Engineer: The target is an acyl-CoA hydrolase from Bacillota: MKNYETSKLIKSQDLNHHDTLFAGRLAEWIAEASFMGASDLYGKYGETDHLVAVEMHSMKYLGPSFNGDIIRFVSTGIQAGKTSLTVYTKALRNDTDVKIAECFVTFVCIDFDKQKIPHNIVIGEPETEEEKEIVEKFKKIRGK

The starting nanobody, numbered sequentially, is: EVQLVESGGGLVQAGGSLRLSCVASGIDISEHWIAWYRQPPGNERDWVATIKRSDTMYADSVKGRFTVSRDNAKNTLYLQMNSLEPEDTATYYCWDSKTRIWGQGTLVTVSS

The two are predicted to dock like this:
């Protein structure tokens, strides 16, 4: 399964009243990273108007991060429907690989008239234990 | 030289308790975030608990069972672990937010 990575530096303006990363800012960054991962899989840079986020599933905050931390976002396409694409994004403290958040985000592909269109994205089979766990986690979220 | 030294790990049966200590030297830990992390065998390091002054935060998996505390006179961080489960088996590390250093770790093994 293919990964897309990006990073953010935590600055004083990003902190809450506890001097840890503000949860809303982290959610904003996860949404951005997920979108860039979906766009990379779609393969049409500069045509971001063709992807619309329709759901953020199971956003989990798993630990704090602090001023001066660099957060690495790793986004992985985990499922592709006919018109839809789901990306898993995890947020890691770069110096430690400690996971501080994770989320699943579903996008749909649309044309200029905002109608759903098929895509030709192929998501590979999970090979690692981590990849298998991520796919199974999403199956539980969706359907039970 | 700045050092963090964990101790108190060992073998314990499920349902038991342990108290971990992290002694800091070369730095005063009283006024910034200091934390416990753990790394289960063959897995990634996970956050456990964090303290700054009286403010504490806990991972969902340990809430109600673990208590982080600090003795500023001894420059020591503690983790009281109660109702231990096999899933708590890990090497436990302390980490300091100012220096960004890790201790060497102390192994906790919880048998069923």
């Amino acid at each position: 399964m293919k990964n897309y990575e990006t990073s953010k530096l935590i600055k004083s303006q990003d902190l809450n009243h506890h001097d840890t990363l503000f949860a809303g800012r982290l959610a904003e960054w996860i949404a951005e990273a997920s979108f860039m991962g979906a766009s990379d899989l779609y393969g049409k840079y500069g045509e971001t108007d063709h992807l619309v986020a329709v759901e953020m599933h199971s956003m989990k905050y798993l630990g704090p991060s602090f001023n001066g931390d660099i957060i690495r976002f790793v986004s992985t396409g985990i499922q592709a429907g006919k018109t839809s694409l789901t990306v898993y994004t995890k947020a890691l403290r770069n110096d430690t690989d400690v996971k501080i958040a994770e989320c699943f985000v579903t996008f749909v592909c649309i044309d200029f008239d905002k109608q759903k269109i098929p895509h030709n994205i192929v998501i590979g089979e999970p090979e690692t234990e981590e990849e298998k766990e991520i796919v199974e986690k999403f199956k539980k979220i969706r359907g039970k | 030289e700045v050092q963090l030294v964990e101790s108190g790990g060992g073998l314990v049966q499920a349902g038991g308790s342990l108290r971990l200590s992290c002694v800091a030297s070369g730095i005063d830990i009283s006024e910034h975030w200091i934390a416990w992390y753990r790394q289960p065998p063959g897995n990634e390091r996970d956050w456990v608990a964090t303290i700054k002054r009286s403010d504490t935060m806990y991972a969902d998996s340990v809430k109600g069972r673990f208590t982080v505390s600090r003795d500023n006179a001894k420059n020591t961080l503690y983790l009281q672990m109660n109702s231990l489960e096999p899933e708590d088996t890990a090497t436990y590390y302390c980490w300091d937010s100012k220096t960004r250093i890790w201790g060497q770790g102390t192994l906790v093994t919880v048998s069923s």

Analyst: All structures and binding outcomes here are computed from modeled complexes, not measured.

Engineer: The first mutant changes the binder's threonine 99 to serine, at a CDR3 position with no steady target contact. What happens?

Analyst: Predicted affinity is about the same. Serine makes no lasting contact either, so the start remains the working design.

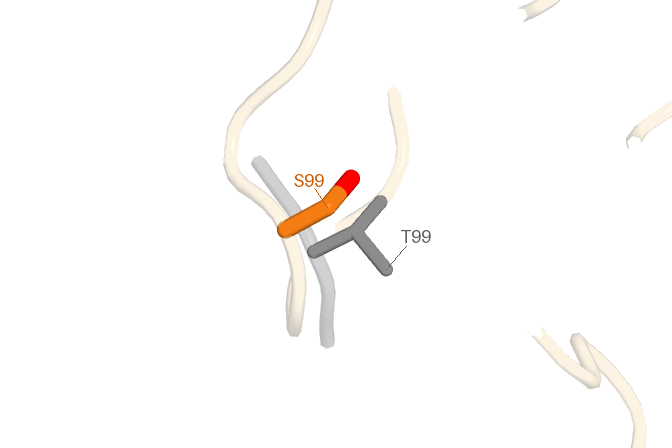
Threonine 99 to serine, with no target residue close enough to draw; close-ups show old side chains gray, new ones orange and target residues blue. Only one of the repeated predictions is pictured each time, with dashes for its possible hydrogen bonds; the text counts only contacts that most of the models share.

Engineer: Next come tryptophan 33 to lysine and tryptophan 95 to phenylalanine. In CDR1, Trp33 hydrogen-bonds to the target's His18 backbone and rests against His18, Thr20 and Phe66. In CDR3, Trp95 lies against the target's Phe66 and Arg93.

Analyst: This mutant is predicted to bind far worse, and has no reliable placement on the target. Losing Trp33's broad ring may matter, but the edits cannot be separated.

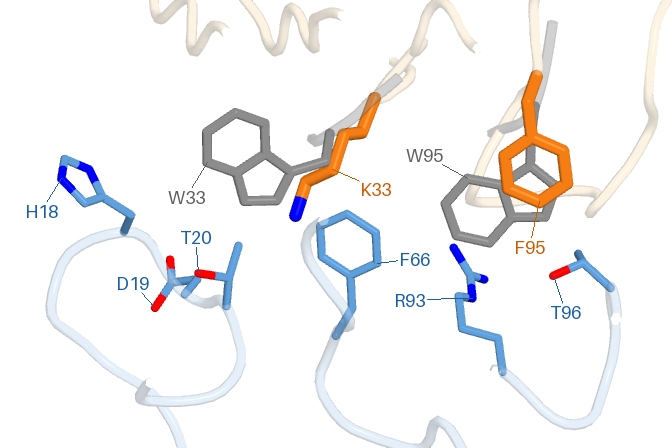
Tryptophan 33 to lysine and tryptophan 95 to phenylalanine, with target His18, Thr20, Phe66 and Arg93.

Engineer: What about threonine 50 to asparagine? This CDR2 residue sits against the target's Phe66.

Analyst: Predicted affinity is higher, making this the working design. Asn50 only grazes the target's Pro64 and Phe66, and the binder's Met57 loses contact with Pro64, so the contacts don't explain the gain.

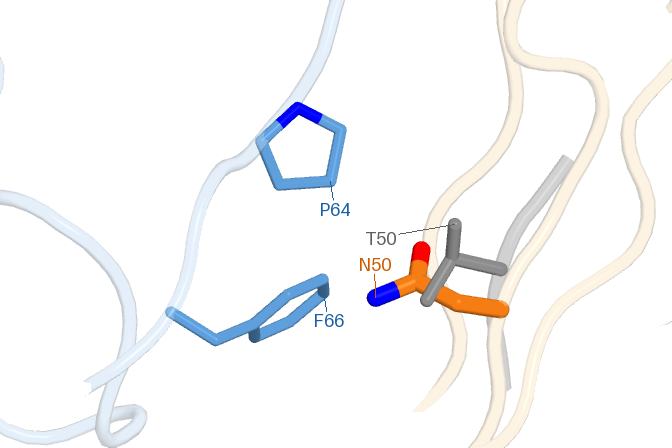
Threonine 50 to asparagine, with target Pro64 and Phe66.

Engineer: Now tryptophan 33 to phenylalanine, with arginine 100 to lysine. Trp33 spans the target's His18, Thr20 and Phe66. Arg100, in CDR3, hydrogen-bonds to the target's Asn67 backbone, touches Gly68 and forms a salt bridge with Asp69.

Analyst: The pair is predicted to bind much worse, with no trustworthy pose. Phenylalanine lacks tryptophan's hydrogen-bonding NH, a possible cause, though the lysine could contribute.

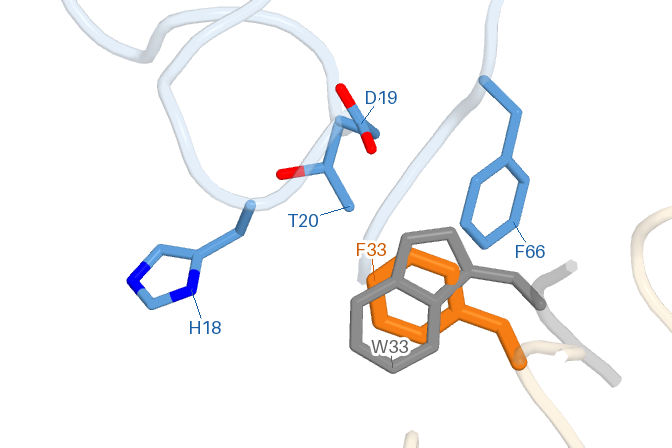
Tryptophan 33 to phenylalanine, with target His18, Thr20 and Phe66.

Engineer: And lysine 52 to arginine, in CDR2? The lysine makes a salt bridge with the target's Asp19.

Analyst: Predicted affinity hardly moves, so Lys52 stays. Arginine keeps the bridge, leans on Asp19 and adds a hydrogen bond to the target's His18 backbone. The shared positive charge may be what counts here.

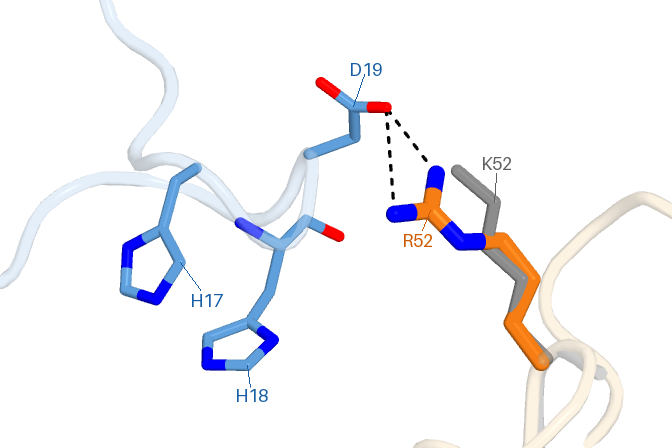
Lysine 52 to arginine, with target His17, His18 and Asp19.

Engineer: Take asparagine 50 to threonine with aspartate 55 to methionine. Asn50 skims the target's Pro64 and Phe66, while Asp55, in CDR2, hydrogen-bonds to its His18.

Analyst: Predicted affinity is lower. Thr50 makes similarly faint contacts, and Met55 touches His18 without the hydrogen bond. That loss could hurt, but threonine already fared worse than asparagine, so either edit may be responsible.

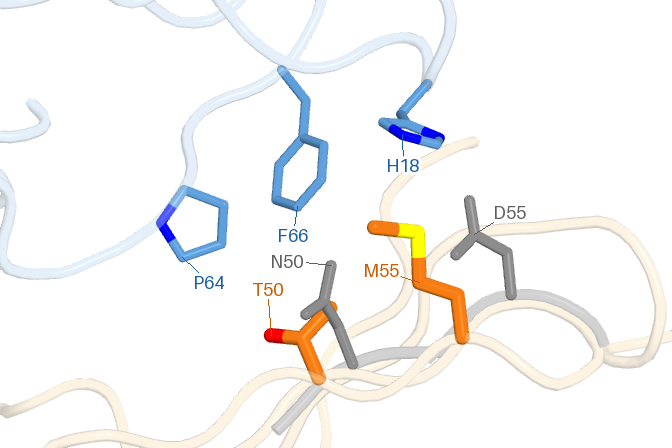
Asparagine 50 to threonine and aspartate 55 to methionine, with target His18, Pro64 and Phe66.

Engineer: How does threonine 99 to serine fare with Asn50 in place? Thr99 still lacks a steady contact.

Analyst: It is predicted to bind about equally well. Serine also stays clear of the target, so the missing methyl group seems unimportant. Thr99 remains.

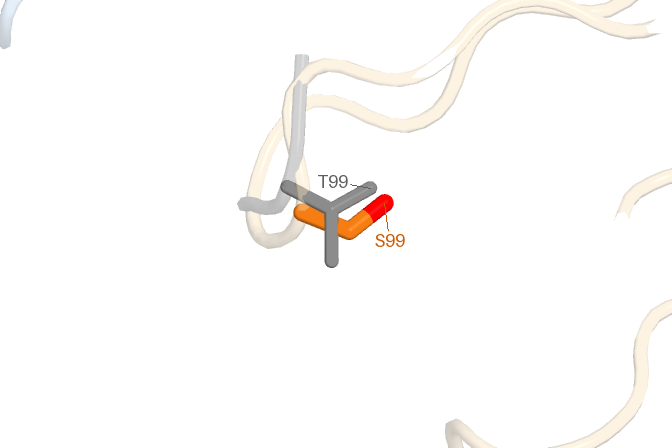
Threonine 99 to serine, with no target residue near enough to appear.

Engineer: Consider aspartate 55 to glutamine and arginine 100 to glycine. Asp55 bonds to the target's His18, and Arg100 engages its Asn67, Gly68 and Asp69.

Analyst: Predicted affinity is far lower, and no dependable pose emerges. Glycine cannot form the salt bridge and may loosen CDR3, although glutamine's share is unknown.

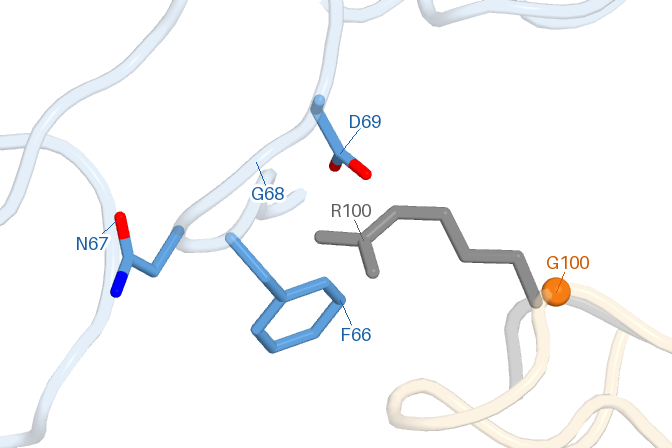
Arginine 100 to glycine, with target Asn67, Gly68 and Asp69.

Engineer: Then isoleucine 34 to valine and tryptophan 95 to glutamate? Ile34, in CDR1, has no stable target contact; Trp95 presses against the target's Phe66 and Arg93.

Analyst: This mutant is predicted to bind better and becomes the working design. Val34 makes no steady contact, while Glu95 forms a salt bridge with Arg93. The binder's Arg100 now sits near that same arginine, so glutamate may also offset their repulsion. The pair alone doesn't settle the credit.

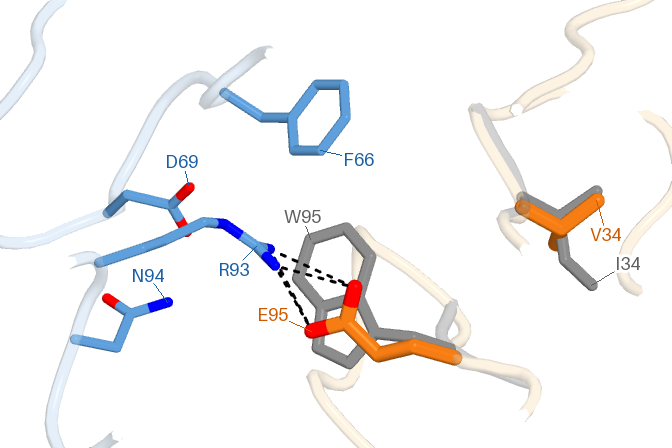
Tryptophan 95 to glutamate and isoleucine 34 to valine, with target Phe66, Asp69 and Arg93.

Engineer: What of asparagine 50 to serine plus lysine 52 to arginine? Asn50 brushes the target's Pro64 and Phe66, and Lys52 pairs with its Asp19.

Analyst: Predicted affinity is higher, and both edits join the working design. Ser50 just reaches Pro64, and the binder's Met57 regains its contact there. Arg52 keeps the Asp19 bridge and bonds to the target's His18 backbone. Arginine alone changed little earlier, so the gain may depend on serine or on the combination.

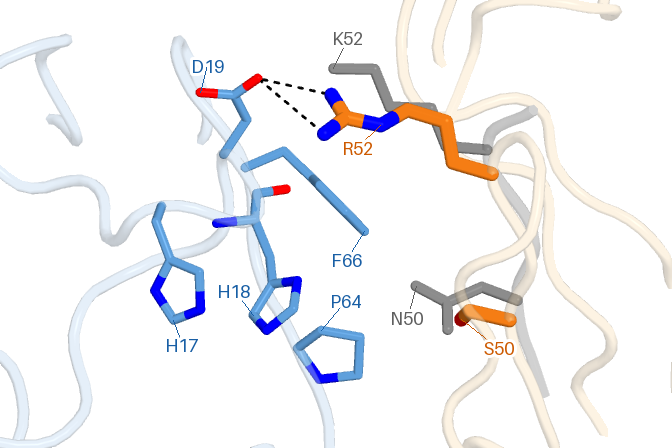
Asparagine 50 to serine and lysine 52 to arginine, with target His18, Asp19, Pro64 and Phe66.

Engineer: Now arginine 52 to threonine, where the arginine holds the target's Asp19 and His18 backbone.

Analyst: That is predicted to bind far worse. Thr52 has no steady contact, presumably being too short and uncharged. The binder's Trp33 and Trp47 pick up contacts with the target's Pro64 and Leu62, respectively, but these don't compensate.

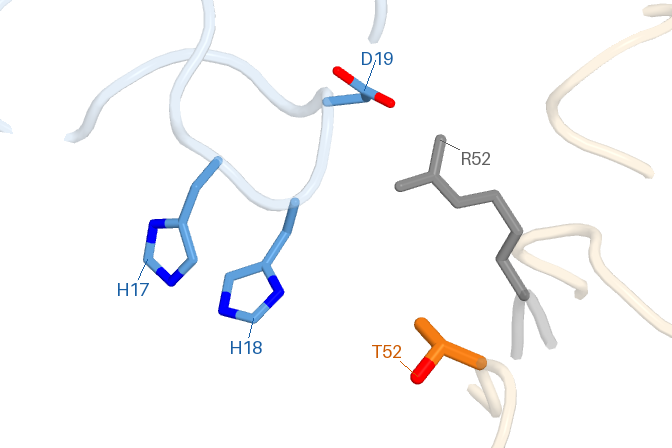
Arginine 52 to threonine, with target His17, His18 and Asp19.

Engineer: How about serine 50 to methionine and glutamate 95 to aspartate? Ser50 grazes the target's Pro64, and Glu95 bridges to its Arg93.

Analyst: The result is lower predicted affinity. Asp95 keeps the bridge, and Met50 settles against the target's Pro64 and Phe66, while the binder's Met57 loses Pro64. Crowding at 50 or the shorter acid at 95 could be the cause.

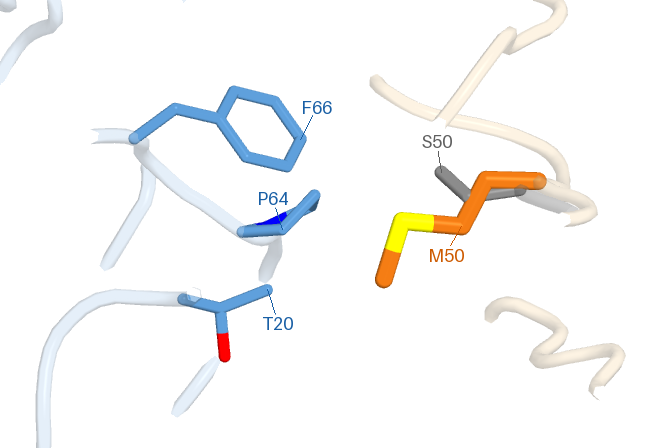
Serine 50 to methionine, with target Thr20, Pro64 and Phe66.

Engineer: And serine 50 to tryptophan with aspartate 55 to histidine? In the working design, Ser50 and Asp55 only lightly touch the target's Pro64 and His18, respectively.

Analyst: Predicted affinity is much lower, without a credible pose. Tryptophan may be too bulky beside Pro64, though histidine could also interfere.

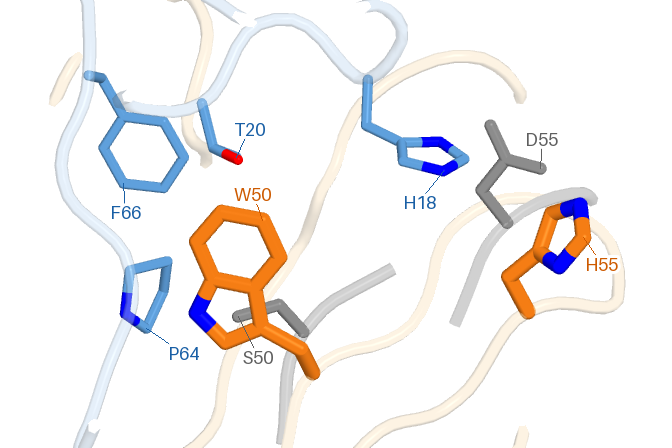
Serine 50 to tryptophan and aspartate 55 to histidine, with target His18, Pro64 and Phe66.

Engineer: What does glutamate 95 to tryptophan do alone? The glutamate is paired with the target's Arg93.

Analyst: It is predicted to bind far worse. Tryptophan again covers the target's Phe66 and Arg93, but the salt bridge is gone. This isolates position 95, and suggests that opposite charge serves better here than aromatic bulk.

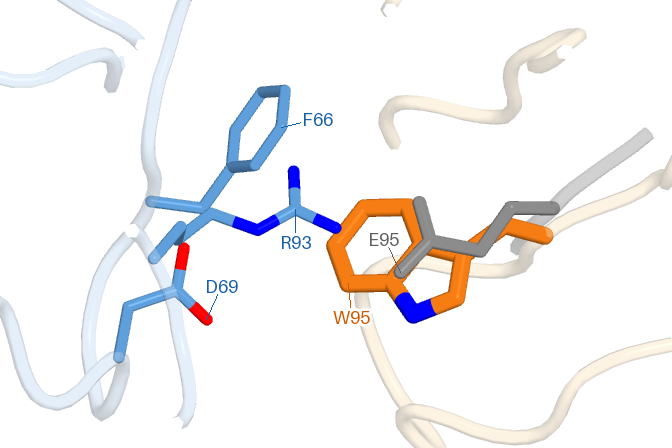
Glutamate 95 to tryptophan, with target Phe66, Asp69 and Arg93.

Engineer: And arginine 100 to lysine by itself? Arg100 contacts the target's Asn67 backbone, Gly68 and Asp69, and lies near its like-charged Arg93.

Analyst: Predicted affinity is essentially unchanged, so Arg100 stays. Lysine keeps the hydrogen bond and salt bridge, still near Arg93, and loses only the Gly68 contact. That tolerance points to phenylalanine 33 as the likelier problem in the earlier pair, though the background differs.

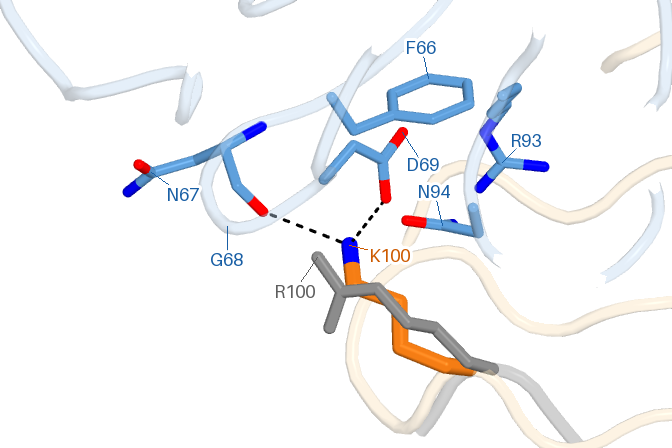
Arginine 100 to lysine, with target Asn67, Gly68, Asp69 and Arg93.

Engineer: Take arginine 52 to phenylalanine with glutamate 95 to tryptophan. Arg52 engages the target's His18 and Asp19, and Glu95 its Arg93.

Analyst: This mutant is predicted to bind much worse. Phe52 scarcely reaches Asp19, and Trp95 lies against the target's Phe66 and Arg93. Both salt bridges vanish, a likely reason, but tryptophan alone was already costly, so phenylalanine's share is unclear.

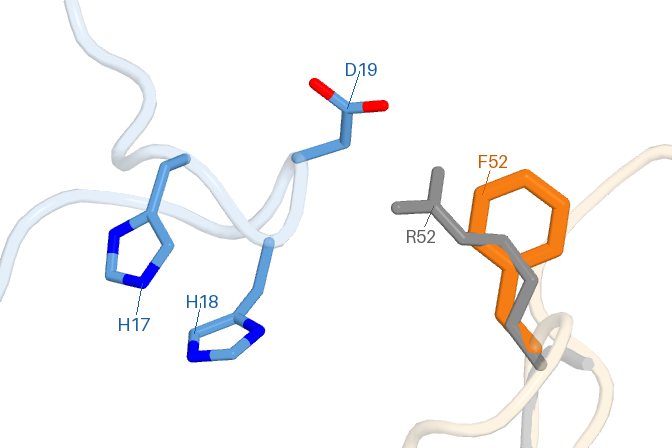
Arginine 52 to phenylalanine, with target His17, His18 and Asp19.

Engineer: Which design is best overall?

Analyst: The one carrying isoleucine 34 to valine, threonine 50 to serine, lysine 52 to arginine and tryptophan 95 to glutamate. It is predicted to bind far better than the start, with moderate confidence in the modeled interface.

Its sequence is: EVQLVESGGGLVQAGGSLRLSCVASGIDISEHWVAWYRQPPGNERDWVASIRRSDTMYADSVKGRFTVSRDNAKNTLYLQMNSLEPEDTATYYCEDSKTRIWGQGTLVTVSS

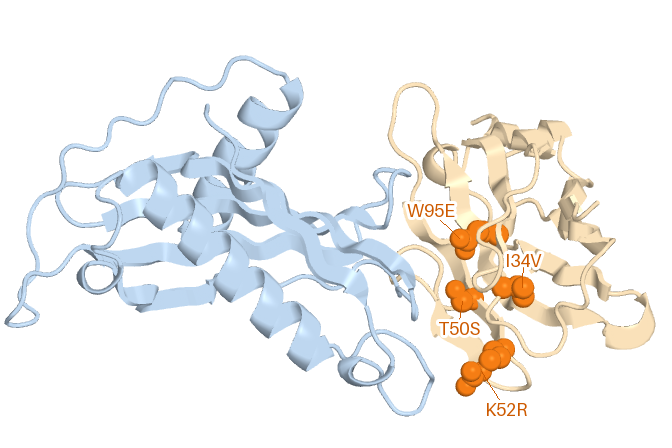
The whole final complex, with the target pale blue, the binder pale orange and side chains that differ from the start as orange spheres.

Engineer: So what does this target want from a binder?

Analyst: The predictions favor three complementary charges on the binder: a long positive side chain at 52 for the target's Asp19, glutamate at 95 for its Arg93, and arginine or lysine at 100 for its Asp69 and Asn67 backbone. They also favor keeping Trp33 against the target's His18, Thr20 and Phe66, and a small polar residue at 50, though neither is tested in isolation in the best design.

The binder's Tyr37, Arg45, Trp47, Met57 and Ser97, never edited, add contacts around the target's Pro64, Phe66, Arg93 and Val98. The clearest predicted penalties come from threonine at 52 and tryptophan at 95, each removing a salt bridge. Bulk at 50, glycine at 100 and replacing Asp55 also look unfavorable, but only on evidence from paired edits.